# Shaping a nanobody against a bacterial ACT domain-containing protein

A tyrosine projects from a helix of the target, a bacterial ACT domain-containing protein, and side chains from all three CDRs of a 124-residue nanobody gather around it. Nothing here has been measured: both structures and outcomes are computed predictions.

Target: MQHNLSTIVIVGENMKSQIGVTATATQALSREKINITMISQGSSEVSIMFVINSKDEKRAIKALYETFFQK

Starting nanobody: QVQLQQSGGGLVQAGGSLRLSCAASGRNFKYGEYGWFRQAPGKEREFVGGIIVLLDRTTYADSVRGRFTISRDDAKATVYLQMNSLKPEDTAVYYCATPNPGVISLGRDALSIWGQGTQVTVSS

The predicted pose of the binder on its target:
Amino acid sequence: MQHNLSTIVIVGENMKSQIGVTATATQALSREKINITMISQGSSEVSIMFVINSKDEKRAIKALYETFFQK
Amino acid sequence: QVQLQQSGGGLVQAGGSLRLSCAASGRNFKYGEYGWFRQAPGKEREFVGGIIVLLDRTTYADSVRGRFTISRDDAKATVYLQMNSLKPEDTAVYYCATPNPGVISLGRDALSIWGQGTQVTVSS
């Protein structure tokens, strides 16, 4: 069992109409060399959950915001 | 539980200034995104501006850009909306909002935690 995990959820109500949101998010985390312990996507169109080590949480949050909110 | 406590509204003459406060509790403030919205009677709620704290990045609606400024005080876990050069059409109830902890909201539709609202009235 892994300890010190953090969960980040990306939410958007029209997420299915935005092709490649998961690919974009995983690429952003990969560029930061952040290991993703688990990815979970619900049956709804609303959310993607990433589980990462807590030591990477700040870098992950920053990278995801920078990728999706360019400006 | 996450709460947003608002303060700072009131009645002001056109051309005047007000500063609104939105104090956040129950979450890590630095990882938050916070939006300001307003709703005038009989109108739909509209976005005013927002801040992504970790990036120190602000955005503003065109109607307020150059007149309103968003800032923060990390020690108090508080976001501010400085409103200058106020006009009667700025009269509205102002709300701050943030998503649940650990959530990154694409767009403004997933902000699920809202402050109680603060009335701003600008008289001519």
């Amino acid at each position: 069992m892994q300890h010190n995990l953090s969960t980040i959820v990306i939410v958007g109500e029209n997420m299915k109409s935005q092709i490649g949101v998961t690919a974009t998010a995983t690429q952003a985390l990969s560029r930061e060399k952040i290991n993703i312990t688990m990815i979970s996507q619900g049956s709804s169109e609303v959310s993607i959950m990433f589980v990462i080590n807590s030591k990477d949480e700040k870098r992950a949050i920053k990278a995801l915001y920078e990728t999706f909110f360019q400006k | 539980q996450v709460q947003l406590q608002q303060s700072g509204g009131g009645l002001v003459q056109a051309g005047g200034s007000l500063r609104l406060s939105c104090a956040a509790s129950g979450r890590n403030f630095k990882y938050g995104e916070y939006g300001w919205f307003r709703q005038a009677p009989g109108k739909e709620r509209e976005f005013v501006g927002g801040i992504i704290v970790l990036l120190d990045r602000t955005t503003y609606a065109d109607s307020v850009r150059g007149r309103f400024t968003i800032s923060r005080d990390d020690a108090k876990a508080t976001v501010y909306l400085q409103m200058n050069s106020l006009k009667p059409e700025d009269t509205a109830v102002y709300y701050c909002a943030t998503p649940n902890p650990g959530v990154i909201s694409l767009g403004r539709d997933a902000l699920s935690i809202w402050g109680q609202g603060t009335q701003v009235t600008v008289s001519s």

Numbering is sequential along each chain, not an antibody scheme. The tyrosine is target Y65, met by binder E33, I52, L55 and I104. Alongside the helix runs a target strand, whose V9 and V11 form backbone hydrogen bonds with CDR3. Substitutions are always in the binder, and each round is compared with the template, the best design so far.

## Round 1: Y31I+V103L

Binder Y31, in CDR1, rests against target E57, K58 and I61, while V103, in CDR3, touches target V11. Predicted affinity declines from that of the template, which is kept. The variant has no reliable pose, so its contacts cannot be read and neither substitution can be singled out.

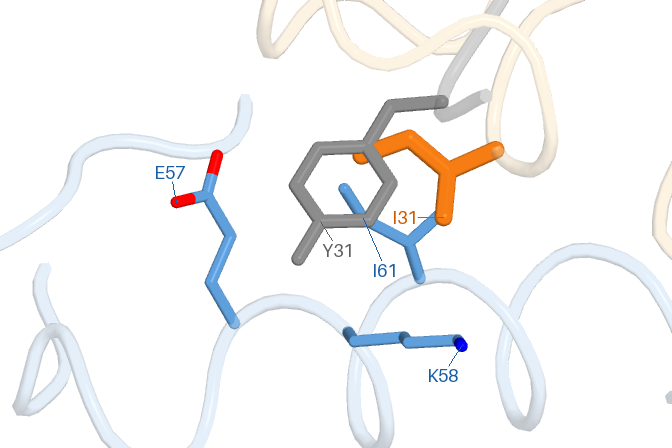
Y31I beside target E57, K58 and I61, with the old side chain gray, the new one orange and target residues blue. Each close-up shows one of several predicted models, with close polar atoms joined by dashes; the text goes by what most predictions agree on, which may be fewer bonds.

## Round 2: L111F

Binder L111 makes no consistent contact with the target. Relative to the template, L111F is predicted to favor complex formation strongly, and the variant becomes the template.

F111 makes no consistent contact either, and binder E33 loses its hydrogen bond to target Y65, so the contacts do not explain the gain. The larger ring may pack within the nanobody and steady CDR3.

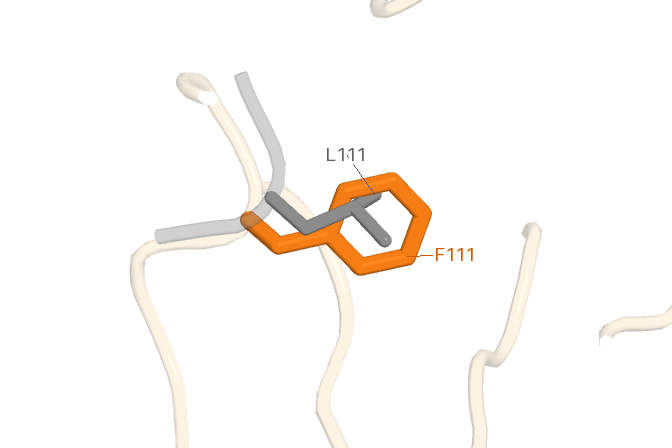
L111F, with no target residue close enough to be drawn.

## Round 3: L54K+A110S

Binder L54, in CDR2, lies against target K58, I61 and K62, and A110 touches target V11. We'd expect this variant to bind far more weakly than the template, and it is dropped.

No dependable pose emerges. A lysine at 54 would plausibly be repelled by the target's lysines, and serine brings a hydroxyl to a nonpolar contact. Either could contribute.

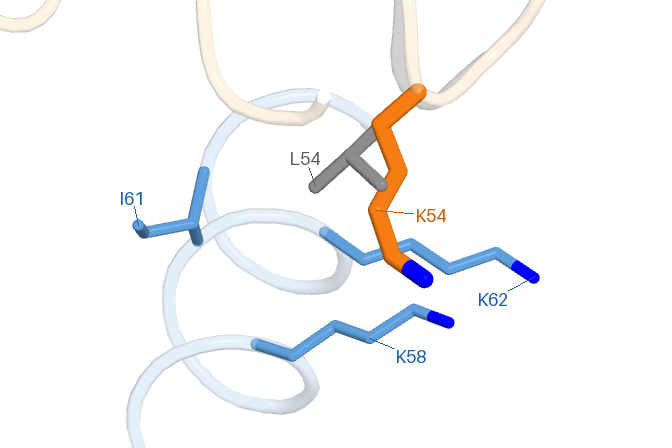
L54K, overlaid on the template's pose, with target K58, I61 and K62.

## Round 4: Y31M+V103M

Flexible methionines replace binder Y31, on target E57, K58 and I61, and V103, on target V11. Modelled recognition of the target is poorer, so the template stays.

M31 keeps the tyrosine's partners, but M103 only grazes target V9, V11 and Y65, and binder L54 loses target I61. A compact valine may sit better beside the strand, although position 31 also changes both times V103 is replaced.

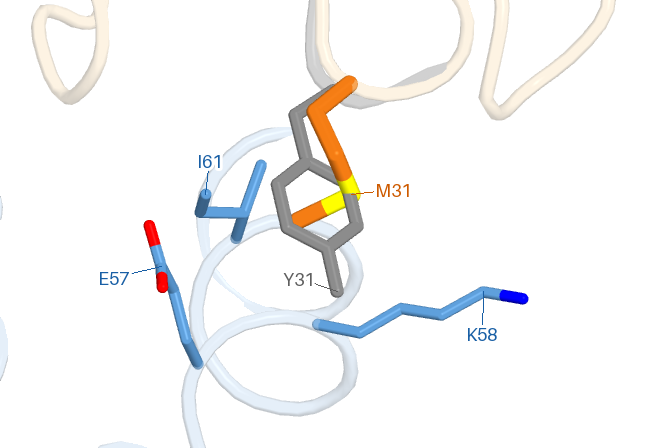
Y31M with target E57, K58 and I61.

## Round 5: R57K+S105V

In the template, binder R57 brushes target F69, Q70 and K71, and S105 brushes V11 and F69. The affinity prediction is a decline, and neither substitution is kept.

K57 forms a hydrogen bond to the backbone of target Q70, and V105 remains a marginal contact. Binder L106 and A110 both lose their packing against target V11, which may cost more than the new bond earns.

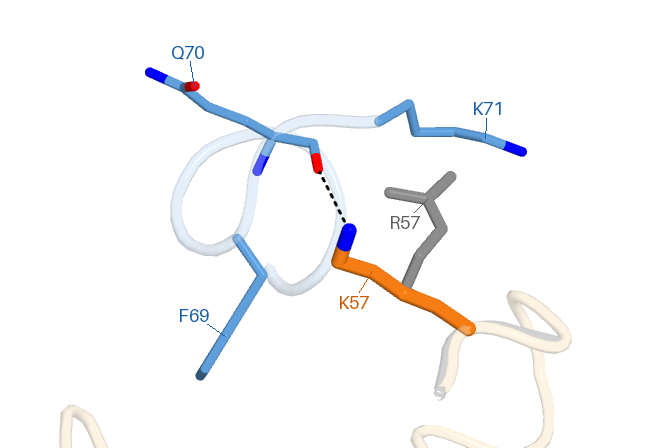
R57K with target F69, Q70 and K71.

## Round 6: G102L+L106Y

Binder G102 hydrogen-bonds through its backbone to target V9. L106 does the same with V11, while nestling among target I10, V11, G12, M15, F68 and F69. This pair is predicted to disfavor complex formation strongly and is discarded.

The variant cannot be placed with confidence. Leucine may not allow the backbone shape glycine adopts, and tyrosine may be too large and polar for the hydrophobic pocket.

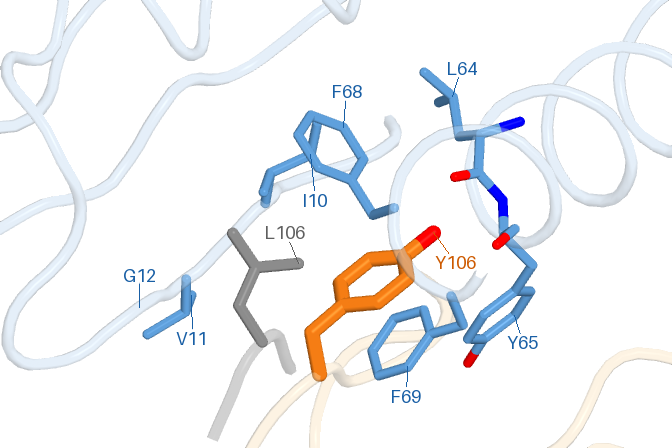
L106Y, overlaid on the template's pose, with target I10, V11, G12, L64, Y65, F68 and F69.

## Round 7: R57A

Alanine removes most of binder R57, which lightly touches target F69, Q70 and K71. We'd expect binding far weaker than the template's, so arginine stays.

No reliable pose remains, and this time a single substitution is responsible. Such light contacts hardly explain the loss, but arginine does hydrogen-bond to the backbone of target F69 and K71 in the starting model. It may help anchor the end of the target chain, or support CDR2 itself.

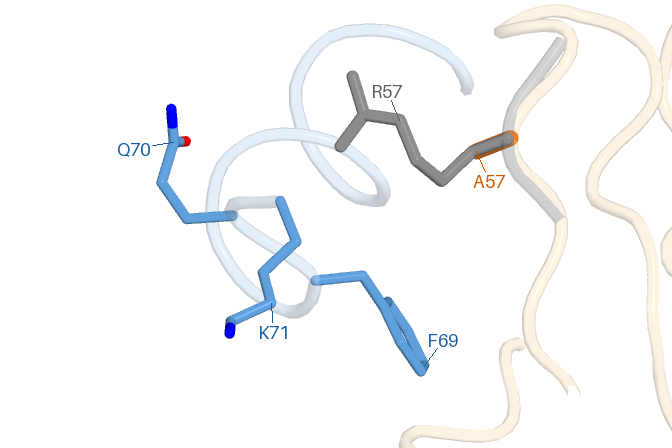
R57A, overlaid on the template's pose, with target F69, Q70 and K71.

## Round 8: I52R+N100D

Binder I52 sits against target Y65 and F69, while N100 has no stable target contact. Predicted recognition is much poorer, and the template is unchanged.

R52 keeps F69 but loses Y65, and D100 still makes no lasting contact. Neighbors shift: binder E33 leaves Y65, L54 trades K58 for Y65, Y31 trades E57 for K62, and L55 gains F69. A long, charged side chain probably suits this aromatic patch poorly, though N100D may share the blame.

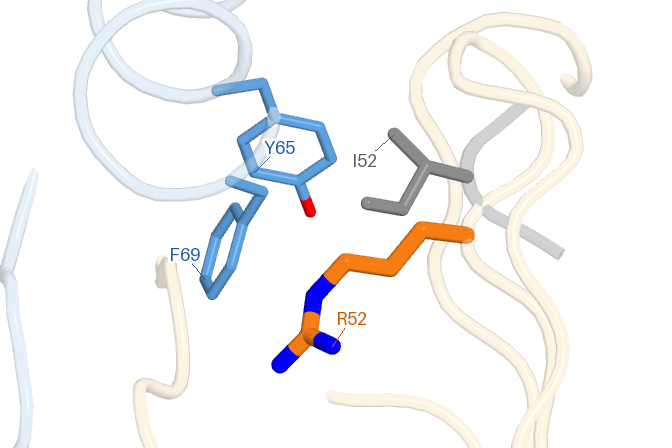
I52R with target Y65 and F69.

## Round 9: Y31H+S105L

Binder Y31 contacts target E57, K58 and I61, and S105 only skims V11 and F69. Computed affinity falls far below the template's, and the variant is set aside.

H31 retains the same partners. L105 now presses on target V11, but binder A110 loses that contact. As in round 5, a larger residue at 105 coincides with A110 leaving V11, which suggests crowding, though neither round isolates it.

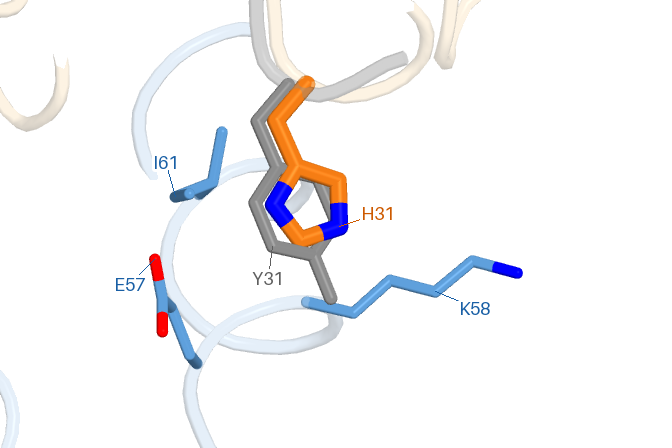
Y31H with target E57, K58 and I61.

## Round 10: D109S

Binder D109 lies close to target E13, and both are negatively charged. D109S is predicted to leave complex formation about unchanged, so the template is retained.

S109 just reaches target V11, G12 and E13. Removing a like charge might be expected to help, but water may already screen the repulsion.

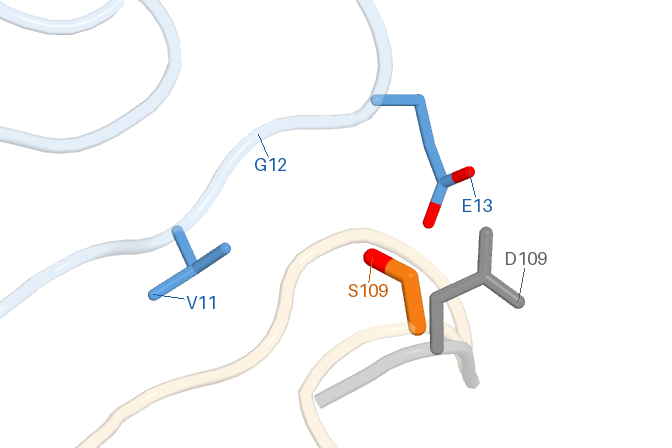
D109S with target V11, G12 and E13.

## Round 11: G102L+L106I

Binder G102 pairs with target V9, and L106 pairs with V11 while filling the pocket by I10, F68 and F69. We'd expect much weaker binding than the template's, and the pair is not carried forward.

The pose is unresolved. Isoleucine preserves leucine's size and hydrophobicity, so excess volume at 106 is an unlikely cause here. Its different branching, or the loss of glycine, could be responsible.

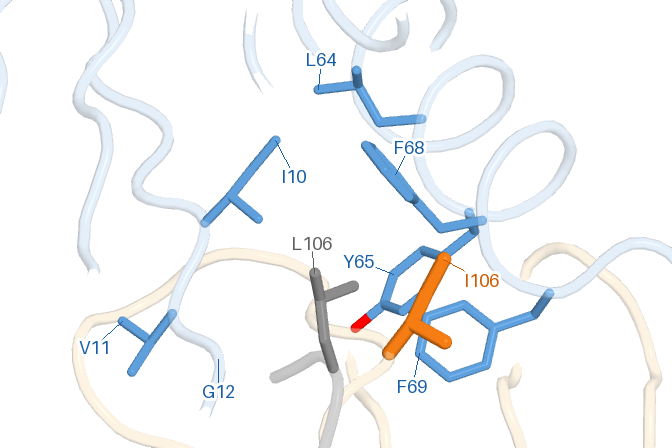
L106I, overlaid on the template's pose, with target I10, V11, G12, L64, Y65, F68 and F69.

## Round 12: Y31T+L54I

Both positions face the target helix: binder Y31 touches E57, K58 and I61, and L54 touches K58, I61 and K62. Modelled recognition is better, and this variant becomes the template.

T31 keeps K58 and I61, while I54 keeps K58 and K62. They now divide the surface between them, and their compact, beta-branched side chains may fit together more neatly. The gain belongs to the pair.

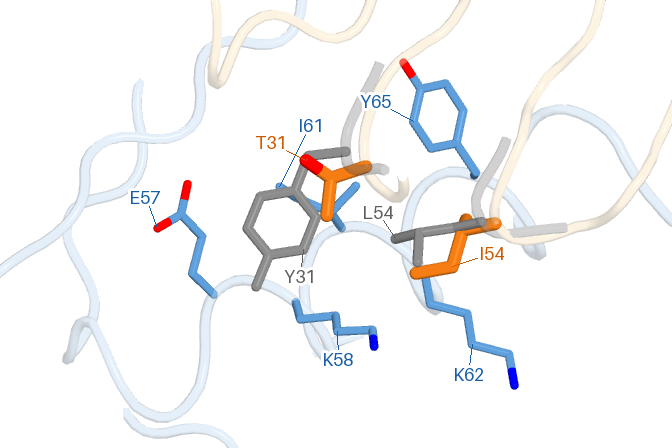
Y31T+L54I with target E57, K58, I61, K62 and Y65.

## Round 13: G102D+L106V

Binder G102 bonds to the backbone of target V9, and L106 to that of V11, with the leucine surrounded by I10, V11, G12, V21, F68 and F69. Predicted affinity drops sharply, so the template stands.

No trustworthy pose is found. Aspartate puts a side chain and a charge at the strand pairing, while valine may be too short to fill the pocket.

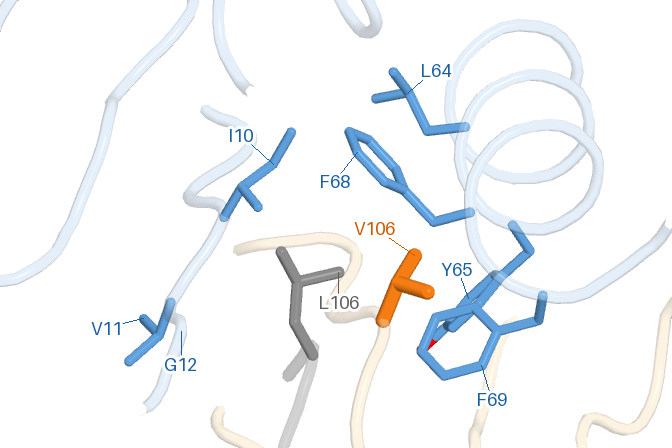
L106V, overlaid on the template's pose, with target I10, V11, G12, L64, Y65, F68 and F69.

## Round 14: T31Y+G102L

Binder T31, against target K58 and I61, reverts to tyrosine, and leucine replaces G102, the backbone partner of target V9. The combination is predicted to disfavor complex formation strongly and is dropped.

The pose is lost even with L106 intact. Since earlier templates dock with Y31, G102L is the likelier cause, though it is never tested alone.

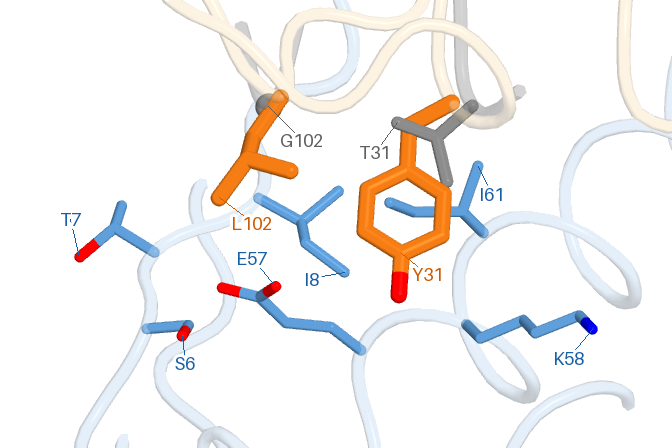
T31Y+G102L with target S6, T7, I8, E57, K58 and I61.

## Round 15: N100P+R108Y

In CDR3, binder N100 has no persistent target contact and R108 grazes target E13. We'd expect stronger binding than the template's, and the variant takes its place.

P100 still has no steady partner and Y108 only grazes E13, so the contacts offer no explanation. Proline, set between binder P99 and P101, may stiffen the loop, but its effect cannot be separated from the tyrosine's.

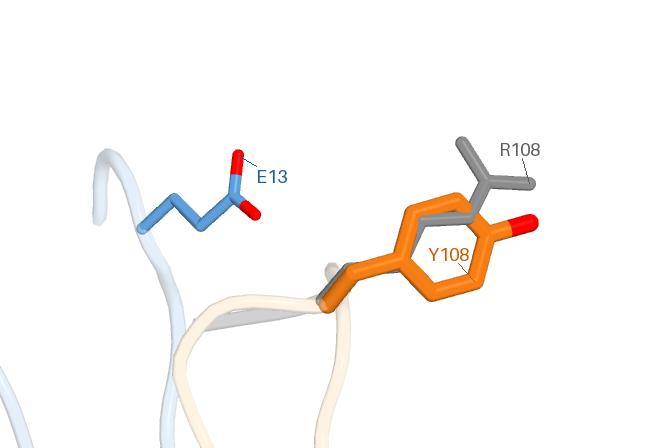
R108Y with target E13.

## Round 16: T31L+E33D

Binder T31 rests on target K58 and I61, and E33 on target Y65. Predicted recognition is essentially unchanged, and the template is kept.

L31 and D33 hold the same partners, and binder R57 gains packing against target F69. These CDR1 positions appear to allow some variation in size.

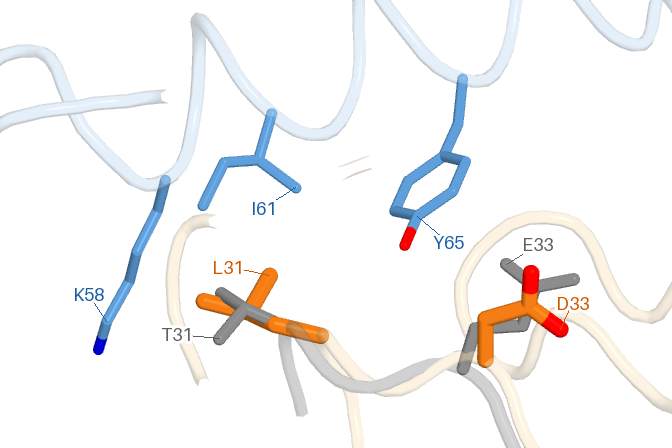
T31L+E33D with target K58, I61 and Y65.

## The resulting design

The best design comes from round 15 and carries Y31T+L54I+N100P+R108Y+L111F. Its interface is modelled with confidence, and its predicted binding is far better than the starting nanobody's.

Final nanobody: QVQLQQSGGGLVQAGGSLRLSCAASGRNFKTGEYGWFRQAPGKEREFVGGIIVILDRTTYADSVRGRFTISRDDAKATVYLQMNSLKPEDTAVYYCATPPPGVISLGYDAFSIWGQGTQVTVSS

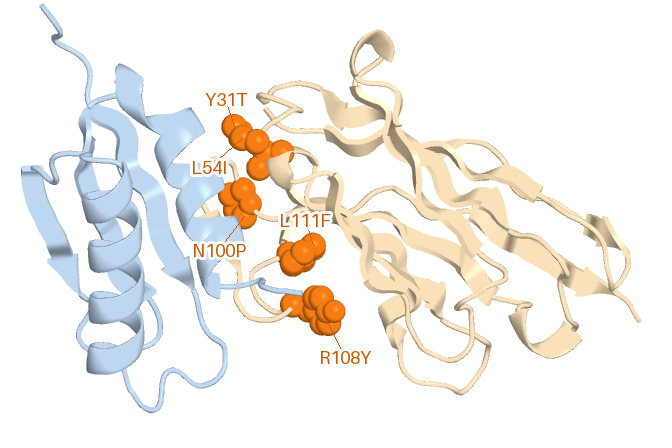
The whole final complex, with the target pale blue, the binder pale orange and side chains that differ from the start as orange spheres.

## What this target wants

The predictions favor a CDR3 that pairs with the target strand at V9 and V11 through binder G102, I104 and L106. Keep glycine at 102 and leucine at 106, in the pocket by target I10, V21, F68 and F69: every variant replacing either loses its pose, though always with a second substitution. I104, never varied, supplies hydrophobic packing against target I8, L64 and Y65.

Along the helix, the models favor aliphatic side chains at binder 52, 54 and 55, with T31 and I54 as a pair. Binder 33 touches Y65 as glutamate or aspartate, and its hydrogen bond appears dispensable. Keep R57, which bonds to the backbone of target F69 in the final model.

The predictions argue against truncating 57 and, less certainly, against positive charge at 52 or 54 and larger residues at 103 or 105. Removing the charge at 109 brings no clear gain. They also favor F111 and the P100 and Y108 pair, which have little or no target contact and may work by shaping CDR3.